Target, the bacillithiol system protein YtxJ from an unclassified Bacteroidota bacterium (possibly one domain of it): MKWIEINNTRELEQFLANADKTQPLIIFKHSTRCSVSRMSKQLFEGEWKNDKEVYLINVVENRETSNSVASKFGIQHESPQILVIKNGRCIYDASHSMIDANTVSGYM

Starting binder, a nanobody of 126 residues: QVQLQESGGGLVQAGGSLRLSCAASGNTSGIAVMGWYRQAPGKERELVASILNEDNIDYADSVKGRFTISRDNAKNTVYLQMNSLKPEDTAVYYCAALSRYDLSYSSPRKIYYFYWGQGTQVTVSS

Here is the predicted structure of the unmutated complex.
């Protein structure tokens, strides 16, 4: 599995602008201060059976970037949270206990 | 529905070693990740180490190279070998498990719950 970190709003805009909008773009938000978030990320990583990269936002270190995702797509911020973006809009999101790699794979 | 029971905590001199154990009971078939967290006085609970399987282990930077996590799935037990202990490692250590369950009988989707043990005190004297 391949993680691509989004470290600021400029990188977010570049990744969104350069992505093939007809293909899903997947964003995983996690908190390094929220201890349960690390195990959730670990499990998602271990169950992800795809070659598709997943974008990663550390919400503690990159609050502005995390808030930009929420405002741009109209999805309430949570952590941990996964978002699937396609055709310029969020077509699926899940938070906390509902994050499931197999469900996300169904959008590929 | 999962109970976690820690053992192996105690008082040790700096530079020493301890081995923690945590046995899971109850509805254990759904347990995916097991691990250890710690909480020092006045600090937030932080991950120490967690294991999905021998190829998927996460360590905090502060313990990497000194602590080793391992798991016996037949016994539903996770272990933490703590070497080269420092006074900064003094904390209550909590066993943790992340379990998968079916959302409903007829659904292929999973729901995930986090479980905690009661904690065991580790004190490292200088």
């Amino acid at each position: 599995m391949k993680w691509i970190e989004i470290n600021n709003t400029r990188e977010l805009e570049q990744f969104l602008a350069n992505a093939d909008k007809t293909q899903p773009l997947i964003i995983f938000k996690h908190s390094t201060r929220c201890s349960v978030s690390r195990m959730s990320k670990q499990l998602f990583e271990g169950e992800w059976k795809n070659d598709k990269e997943v974008y990663l936002i550390n919400v503690v270190e990159n609050r502005e970037t995390s808030n930009s995702v929420a405002s741009k797509f109209g999805i309430q911020h949570e952590s941990p949270q996964i978002l699937v973006i396609k055709n310029g809009r969020c077509i699926y999101d899940a938070s906390h206990s509902m994050i499931d790699a197999n469900t996300v794979s169904g959008y590929m | 529905q999962v109970q976690l029971q820690e053992s192996g905590g105690g008082l040790v001199q700096a530079g020493g070693s301890l081995r923690l154990s945590c046995a899971a009971s109850g509805n254990t078939s759904g347990i995916a990740v097991m691990g250890w967290y710690r909480q020092a006085p006045g600090k937030e609970r932080e991950l120490v180490a967690s294991i999905l399987n021998e190829d998927n282990i996460d360590y905090a930077d502060s313990v990497k190279g000194r602590f080793t996590i391992s798991r016996d799935n037949a016994k539903n037990t996770v272990y933490l070998q703590m070497n080269s202990l420092k006074p900064e490692d003094t904390a209550v250590y909590y066993c943790a498990a992340l379990s998968r369950y079916d959302l409903s009988y007829s659904s292929p989707r999973k729901i995930y719950y986090f479980y905690w043990g009661q904690g065991t005190q580790v004190t490292v004297s200088s």

The site comprised a helical stretch of the target, S35 to E47, and a loop, H96 to D100. The binder, numbered sequentially along its chain, initially covered the target's M39 and L43 with hydrophobic side chains, while CDR2 met R38 and Q42 and CDR3 reached the loop. All structures and outcomes reported here were computed, and remain plausible but untested predictions. Each design was made from, and compared with, the best so far, termed the template.

## Design 1: K110Y

K110Y was predicted to bind more tightly than the starting template. In CDR3, the lysine had only grazed the target's S97 and D100, whereas the tyrosine lay against D100 and N102, and the binder's P108 gained contact with target M98. The ring plausibly covered this edge of the site better than a flexible lysine. This design became the template.

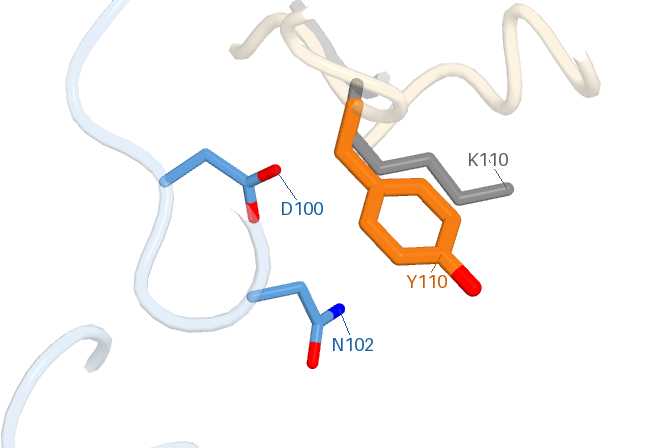
K110Y beside target D100 and N102, with the old side chain in gray, the new in orange and target residues in blue. Each close-up shows one of several predicted models, with close polar atoms joined by dashes; the description keeps to bonds found in a majority of the models.

## Design 2: Y112L

With Y112L, modelled binding held steady. The CDR3 tyrosine had contacted target L43, S97, I99 and D100 and hydrogen-bonded to E47 and D100. Leucine retained only the packing on L43 and S97 and a backbone-to-backbone hydrogen bond with S97, suggesting that the tyrosine's polar contacts were dispensable. The template was unchanged.

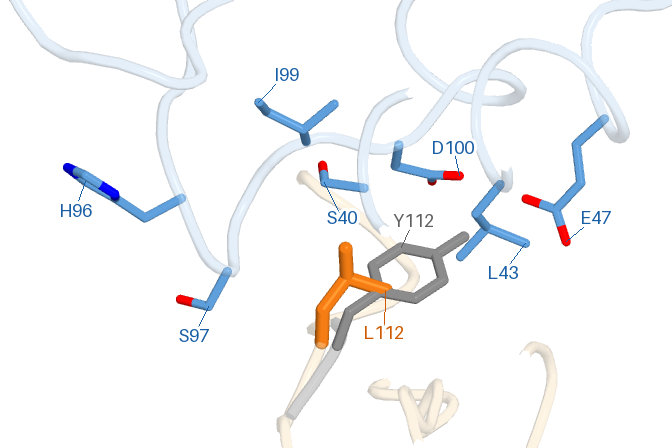
Y112L among target residues including L43, E47, S97 and D100.

## Design 3: V33Y

Next to the template, V33Y was predicted to bind far worse and was discarded. The CDR1 valine had rested on target M39 and L43. The variant could not be placed reliably on the target, perhaps because a rigid ring did not fit there.

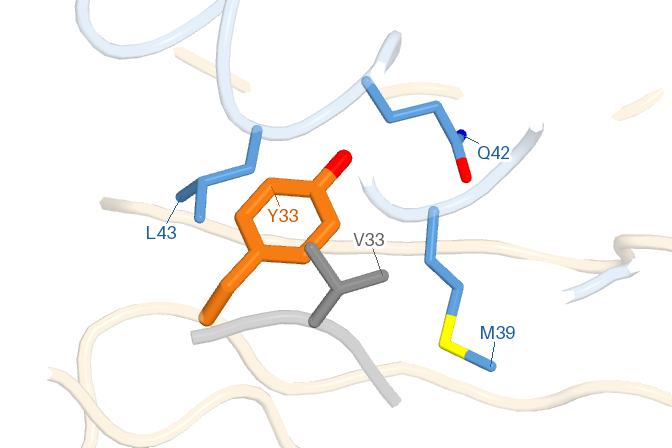
V33Y with target M39, Q42 and L43.

## Design 4: N56H

The predicted binding of N56H was judged equivalent to the template's. At this CDR2 position, histidine preserved the backbone hydrogen bond to target Q42 but exchanged asparagine's side-chain bond for contact with G46, apparently at little net cost. Asparagine was retained.

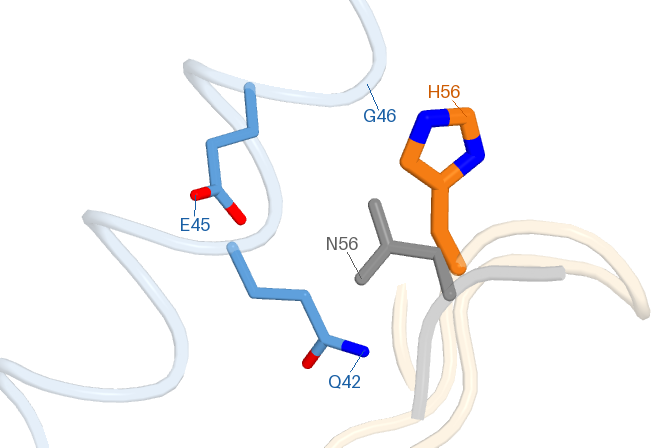
N56H near target Q42, E45 and G46.

## Design 5: L52T

Introducing L52T decreased the predicted affinity. The CDR2 leucine had lain against target G46, while the shorter, more polar threonine touched Q42 instead. Glycine leaves a helix surface open, and leucine may have covered it better, so it stayed.

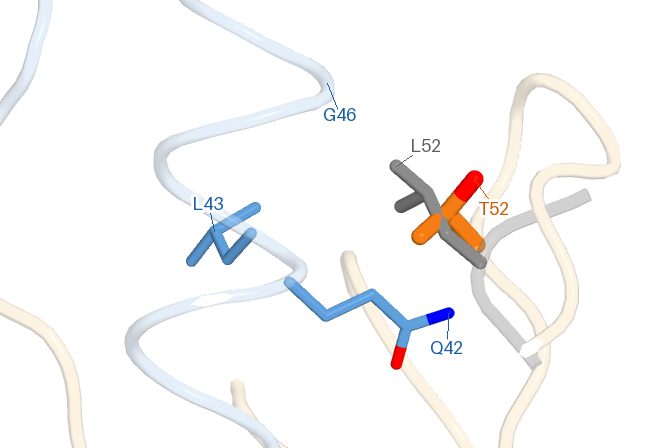
L52T with target Q42, L43 and G46.

## Design 6: R109P

R109P was probably indistinguishable from the template in modelled binding and was not kept. In CDR3, a backbone hydrogen bond to target D100 gave way to proline packing on target M98. Other contacts also lapsed, including the salt bridge from binder R100 to target E47, which therefore seemed inessential.

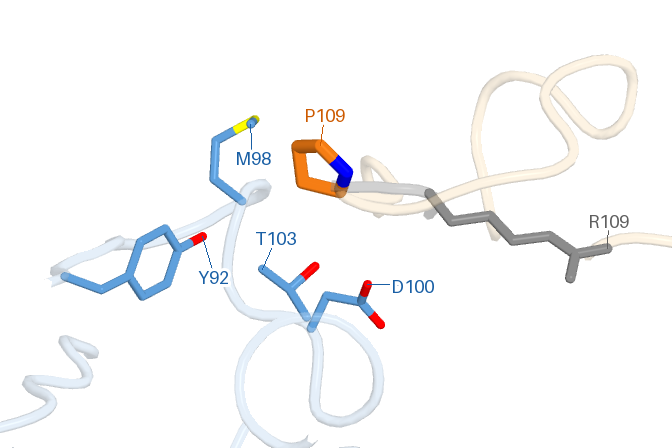
R109P near target Y92, M98, D100 and T103.

## Design 7: Y59Q

When Y59Q was tried, computed binding stayed level. This CDR2 residue hydrogen-bonded to target R38 through its backbone, which glutamine could do as well as tyrosine. The template stood.

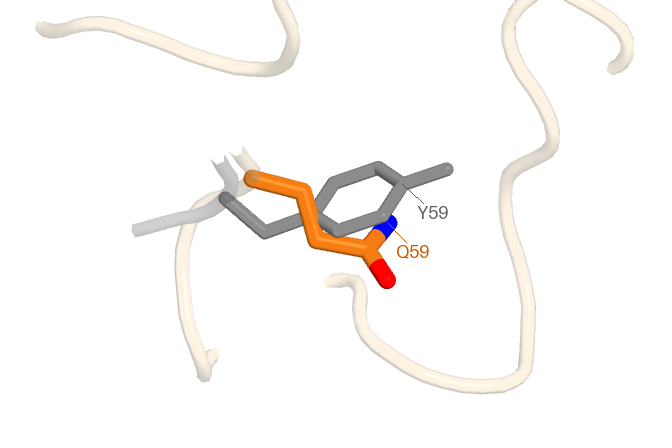
Y59Q, with no target residue close enough to be drawn.

## Design 8: S50R

Relative to the template, S50R was expected to bind far worse and was set aside. The CDR2 serine had touched target M39 and hydrogen-bonded to Q42. With arginine, no dependable binding arrangement emerged, possibly because a long, positive side chain was forced close to the target's R38.

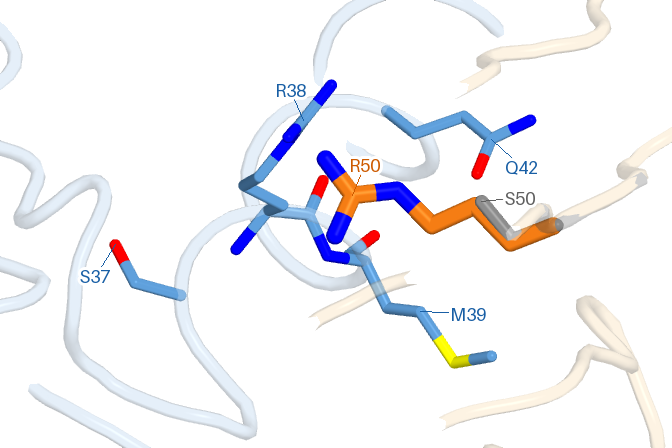
S50R laid onto the earlier design's pose, with target S37, R38, M39 and Q42.

## Design 9: Y112A

Y112A was judged equivalent to the template in predicted binding. Alanine kept only the backbone bond to target S97, although contacts shifted elsewhere, including a new hydrogen bond from binder N56 to target E45. The main chain thus appeared to matter more here than the ring. The substitution was not adopted.

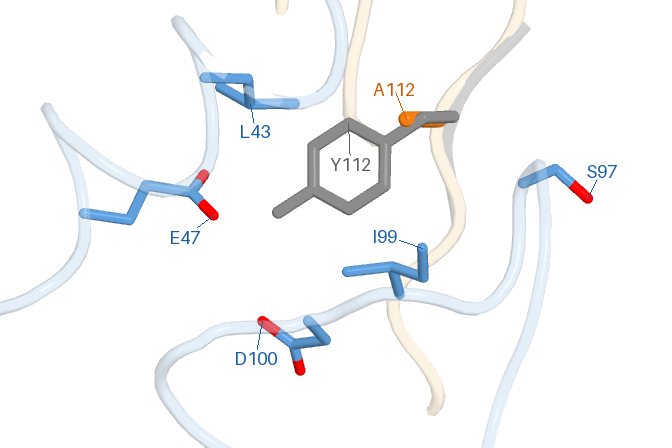
Y112A with target L43, E47, S97, I99 and D100.

## Design 10: N56R

Introducing N56R lowered the modelled affinity, so asparagine remained. Like histidine, arginine kept the backbone bond to target Q42, lost the side-chain bond and touched G46, so these changes did not explain the decline. The loss of two other contacts, binder A32 with target L43 and binder P108 with target M98, was no clear cause either, since Y112A had tolerated it.

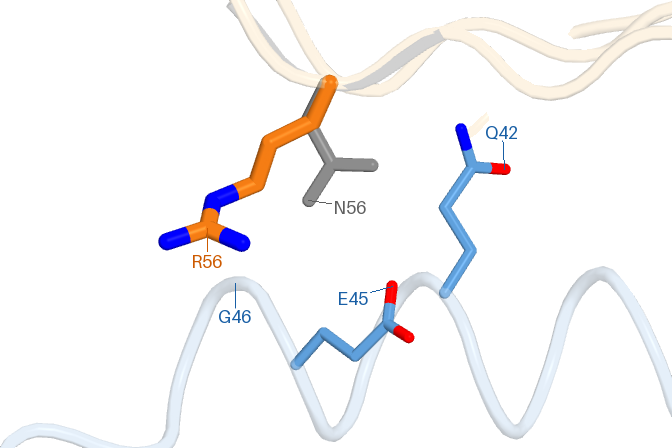
N56R near target Q42, E45 and G46.

## Design 11: Y112P

Y112P was expected to bind more loosely than the template and was dropped. Proline made no stable contact with the target, and binder Y110 left target D100. Lacking an amide hydrogen and restricting the main chain, proline presumably disrupted the backbone bond to target S97 that tyrosine, leucine and alanine had all made.

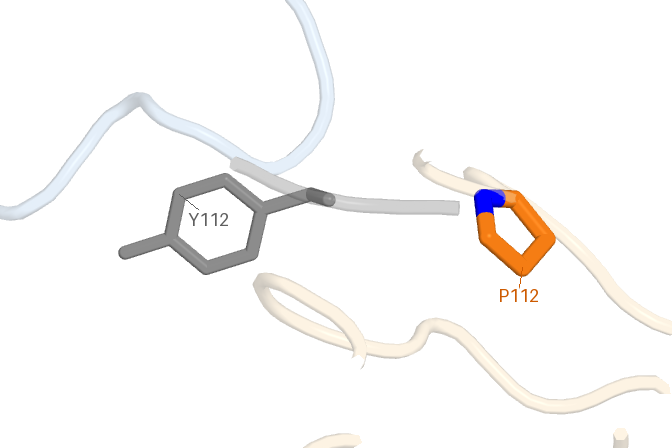
Y112P, with the old binder laid onto the new pose and no target residue near enough to draw.

## Design 12: V33M

V33M left modelled binding steady. Methionine maintained valine's contacts with target M39 and L43 and added Q42, while binder A32 lost L43. A flexible chain could apparently adapt where tyrosine could not, but valine was retained.

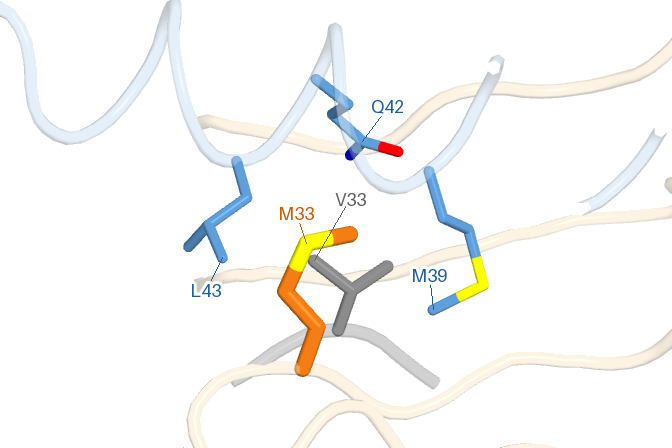
V33M with target M39, Q42 and L43.

## Design 13: I111V

Compared with the template, I111V was predicted to bind equally well. Both CDR3 side chains rested on target M98, suggesting that isoleucine's extra carbon contributed little. The template was unchanged.

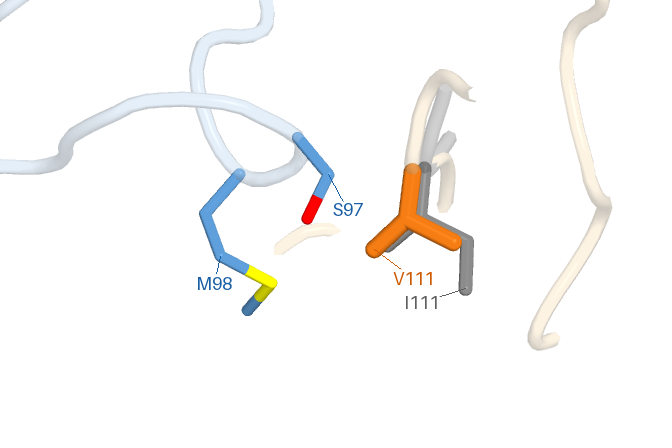
I111V beside target S97 and M98.

## Design 14: L98M

The computed binding of L98M was judged similar to the template's. In the binder's CDR3, methionine covered target M39 and L43 as leucine had, and also reached S40. Either hydrophobic chain seemed adequate, and leucine stayed.

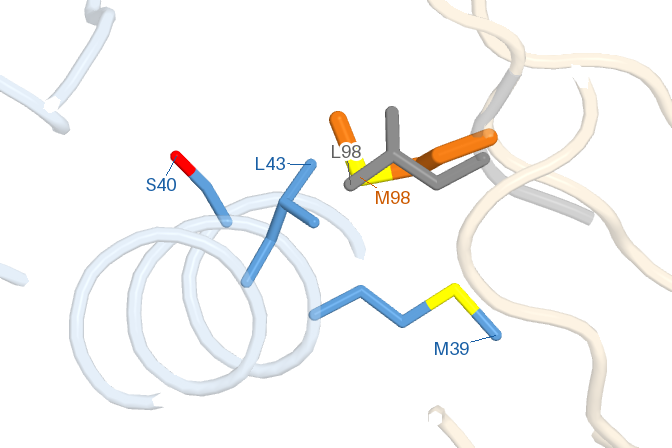
Binder substitution L98M with target M39, S40 and L43.

## Design 15: Y112R

Introducing Y112R reduced the predicted affinity, and it was not kept. Arginine preserved the backbone bond to target S97 and much of tyrosine's packing, formed a salt bridge with E47, and hydrogen-bonded to S40 and the I99 backbone, although it lost D100. These contacts did not account for the result; partly burying a charge near binder R100 may have cost more than they returned.

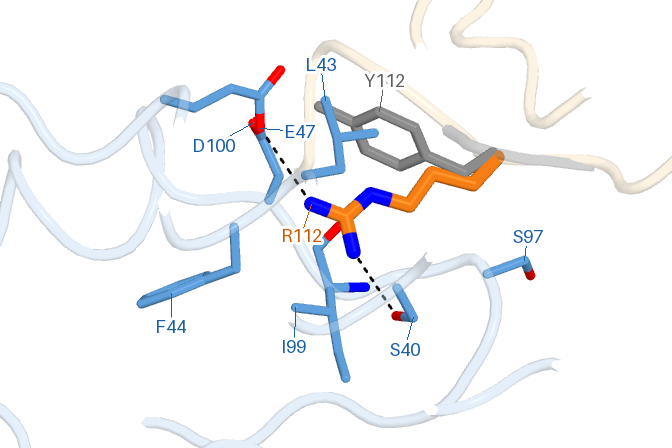
Y112R among target residues including S40, L43, E47, S97 and I99.

## Design 16: P108N

P108N was predicted to bind about as tightly as the template. The CDR3 proline had touched target M98, D100 and T103, whereas asparagine made only a backbone hydrogen bond to N102. This peripheral packing appeared replaceable, though proline remained.

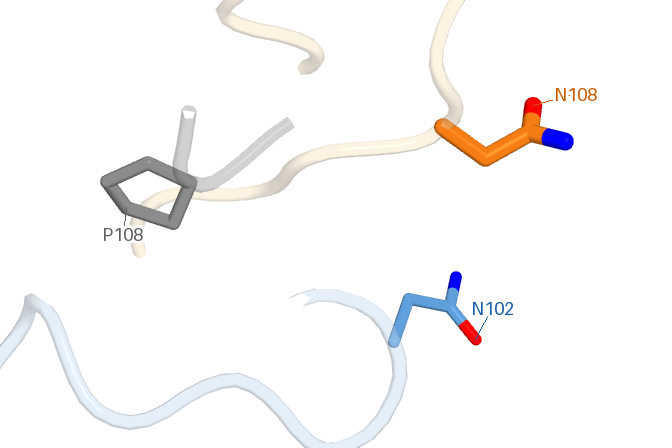
P108N beside target N102, with the old binder laid onto the new pose.

## Design 17: S50Q

With S50Q, modelled binding rose. Glutamine retained serine's contact with target M39 and its hydrogen bonds to Q42, packed against R38 and Q42, and added a hydrogen bond to the R38 backbone. Its neutral amide plausibly offered reach without arginine's charge and bulk. The gain came even though binder Y37 lost its hydrogen bond to target S35, and binder D58 lost its salt bridge with R38 and approached the similarly charged E45. This design became the template.

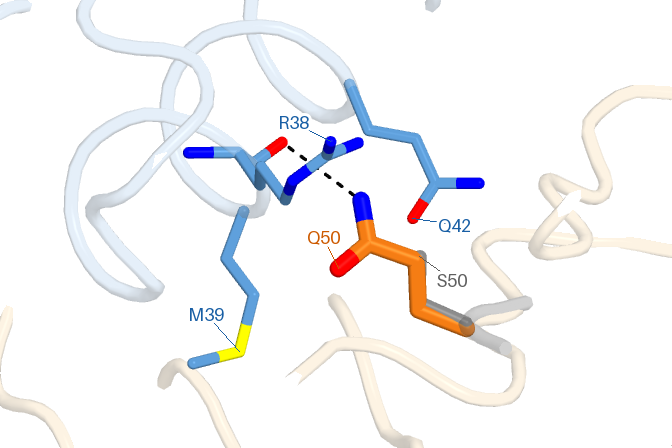
S50Q with target R38, M39 and Q42.

## Design 18: Y112T

Next to the new template, Y112T was predicted to bind better and was adopted. Threonine gave up tyrosine's packing and its hydrogen bond to target D100, keeping only the backbone bond to S97, while binder F114 gained contact with target S35. A β-branched residue may have favored an extended backbone suited to that bond. The contacts alone did not explain the gain, and threonine was tested only alongside Q50.

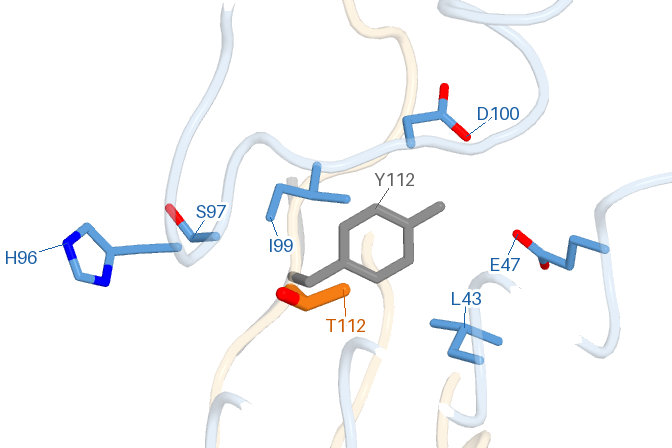
Y112T among target residues including L43, E47, S97 and D100.

## The final design

The best design, K110Y+S50Q+Y112T, had a confidently modelled interface and was predicted to bind far better than the starting nanobody.

Its sequence: QVQLQESGGGLVQAGGSLRLSCAASGNTSGIAVMGWYRQAPGKERELVAQILNEDNIDYADSVKGRFTISRDNAKNTVYLQMNSLKPEDTAVYYCAALSRYDLSYSSPRYITYFYWGQGTQVTVSS

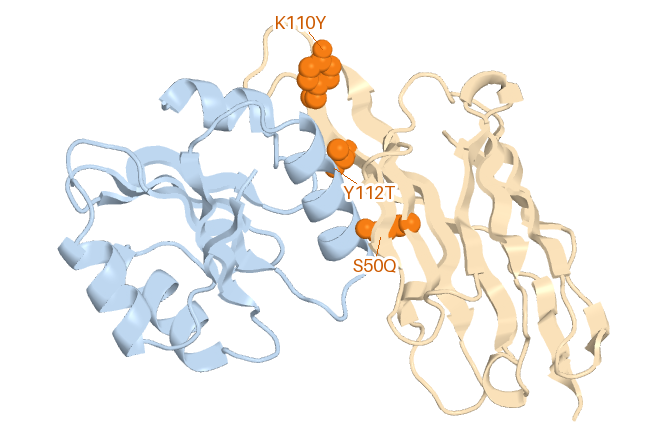
The final complex, with the target in pale blue, the binder in pale orange and side chains that differ from the start as orange spheres.

The predictions favored a hydrophobic core over target M39 and L43, with valine or methionine at binder position 33 and leucine or methionine at 98, joined by F114 on M39. Along the helix, they favored glutamine at binder position 50, bonding to the target's R38 backbone and Q42, and leucine over threonine at 52. At the target loop, they favored a backbone hydrogen bond from binder position 112 to S97, with threonine the preferred residue there. Tyrosine was favored over lysine at 110, although its contacts did not persist in the final model. Binder positions 59, 108, 109 and 111 tolerated the substitutions tried. The predictions disfavored tyrosine at 33, proline at 112, and arginine at 50, 56 or 112, even where it formed a salt bridge.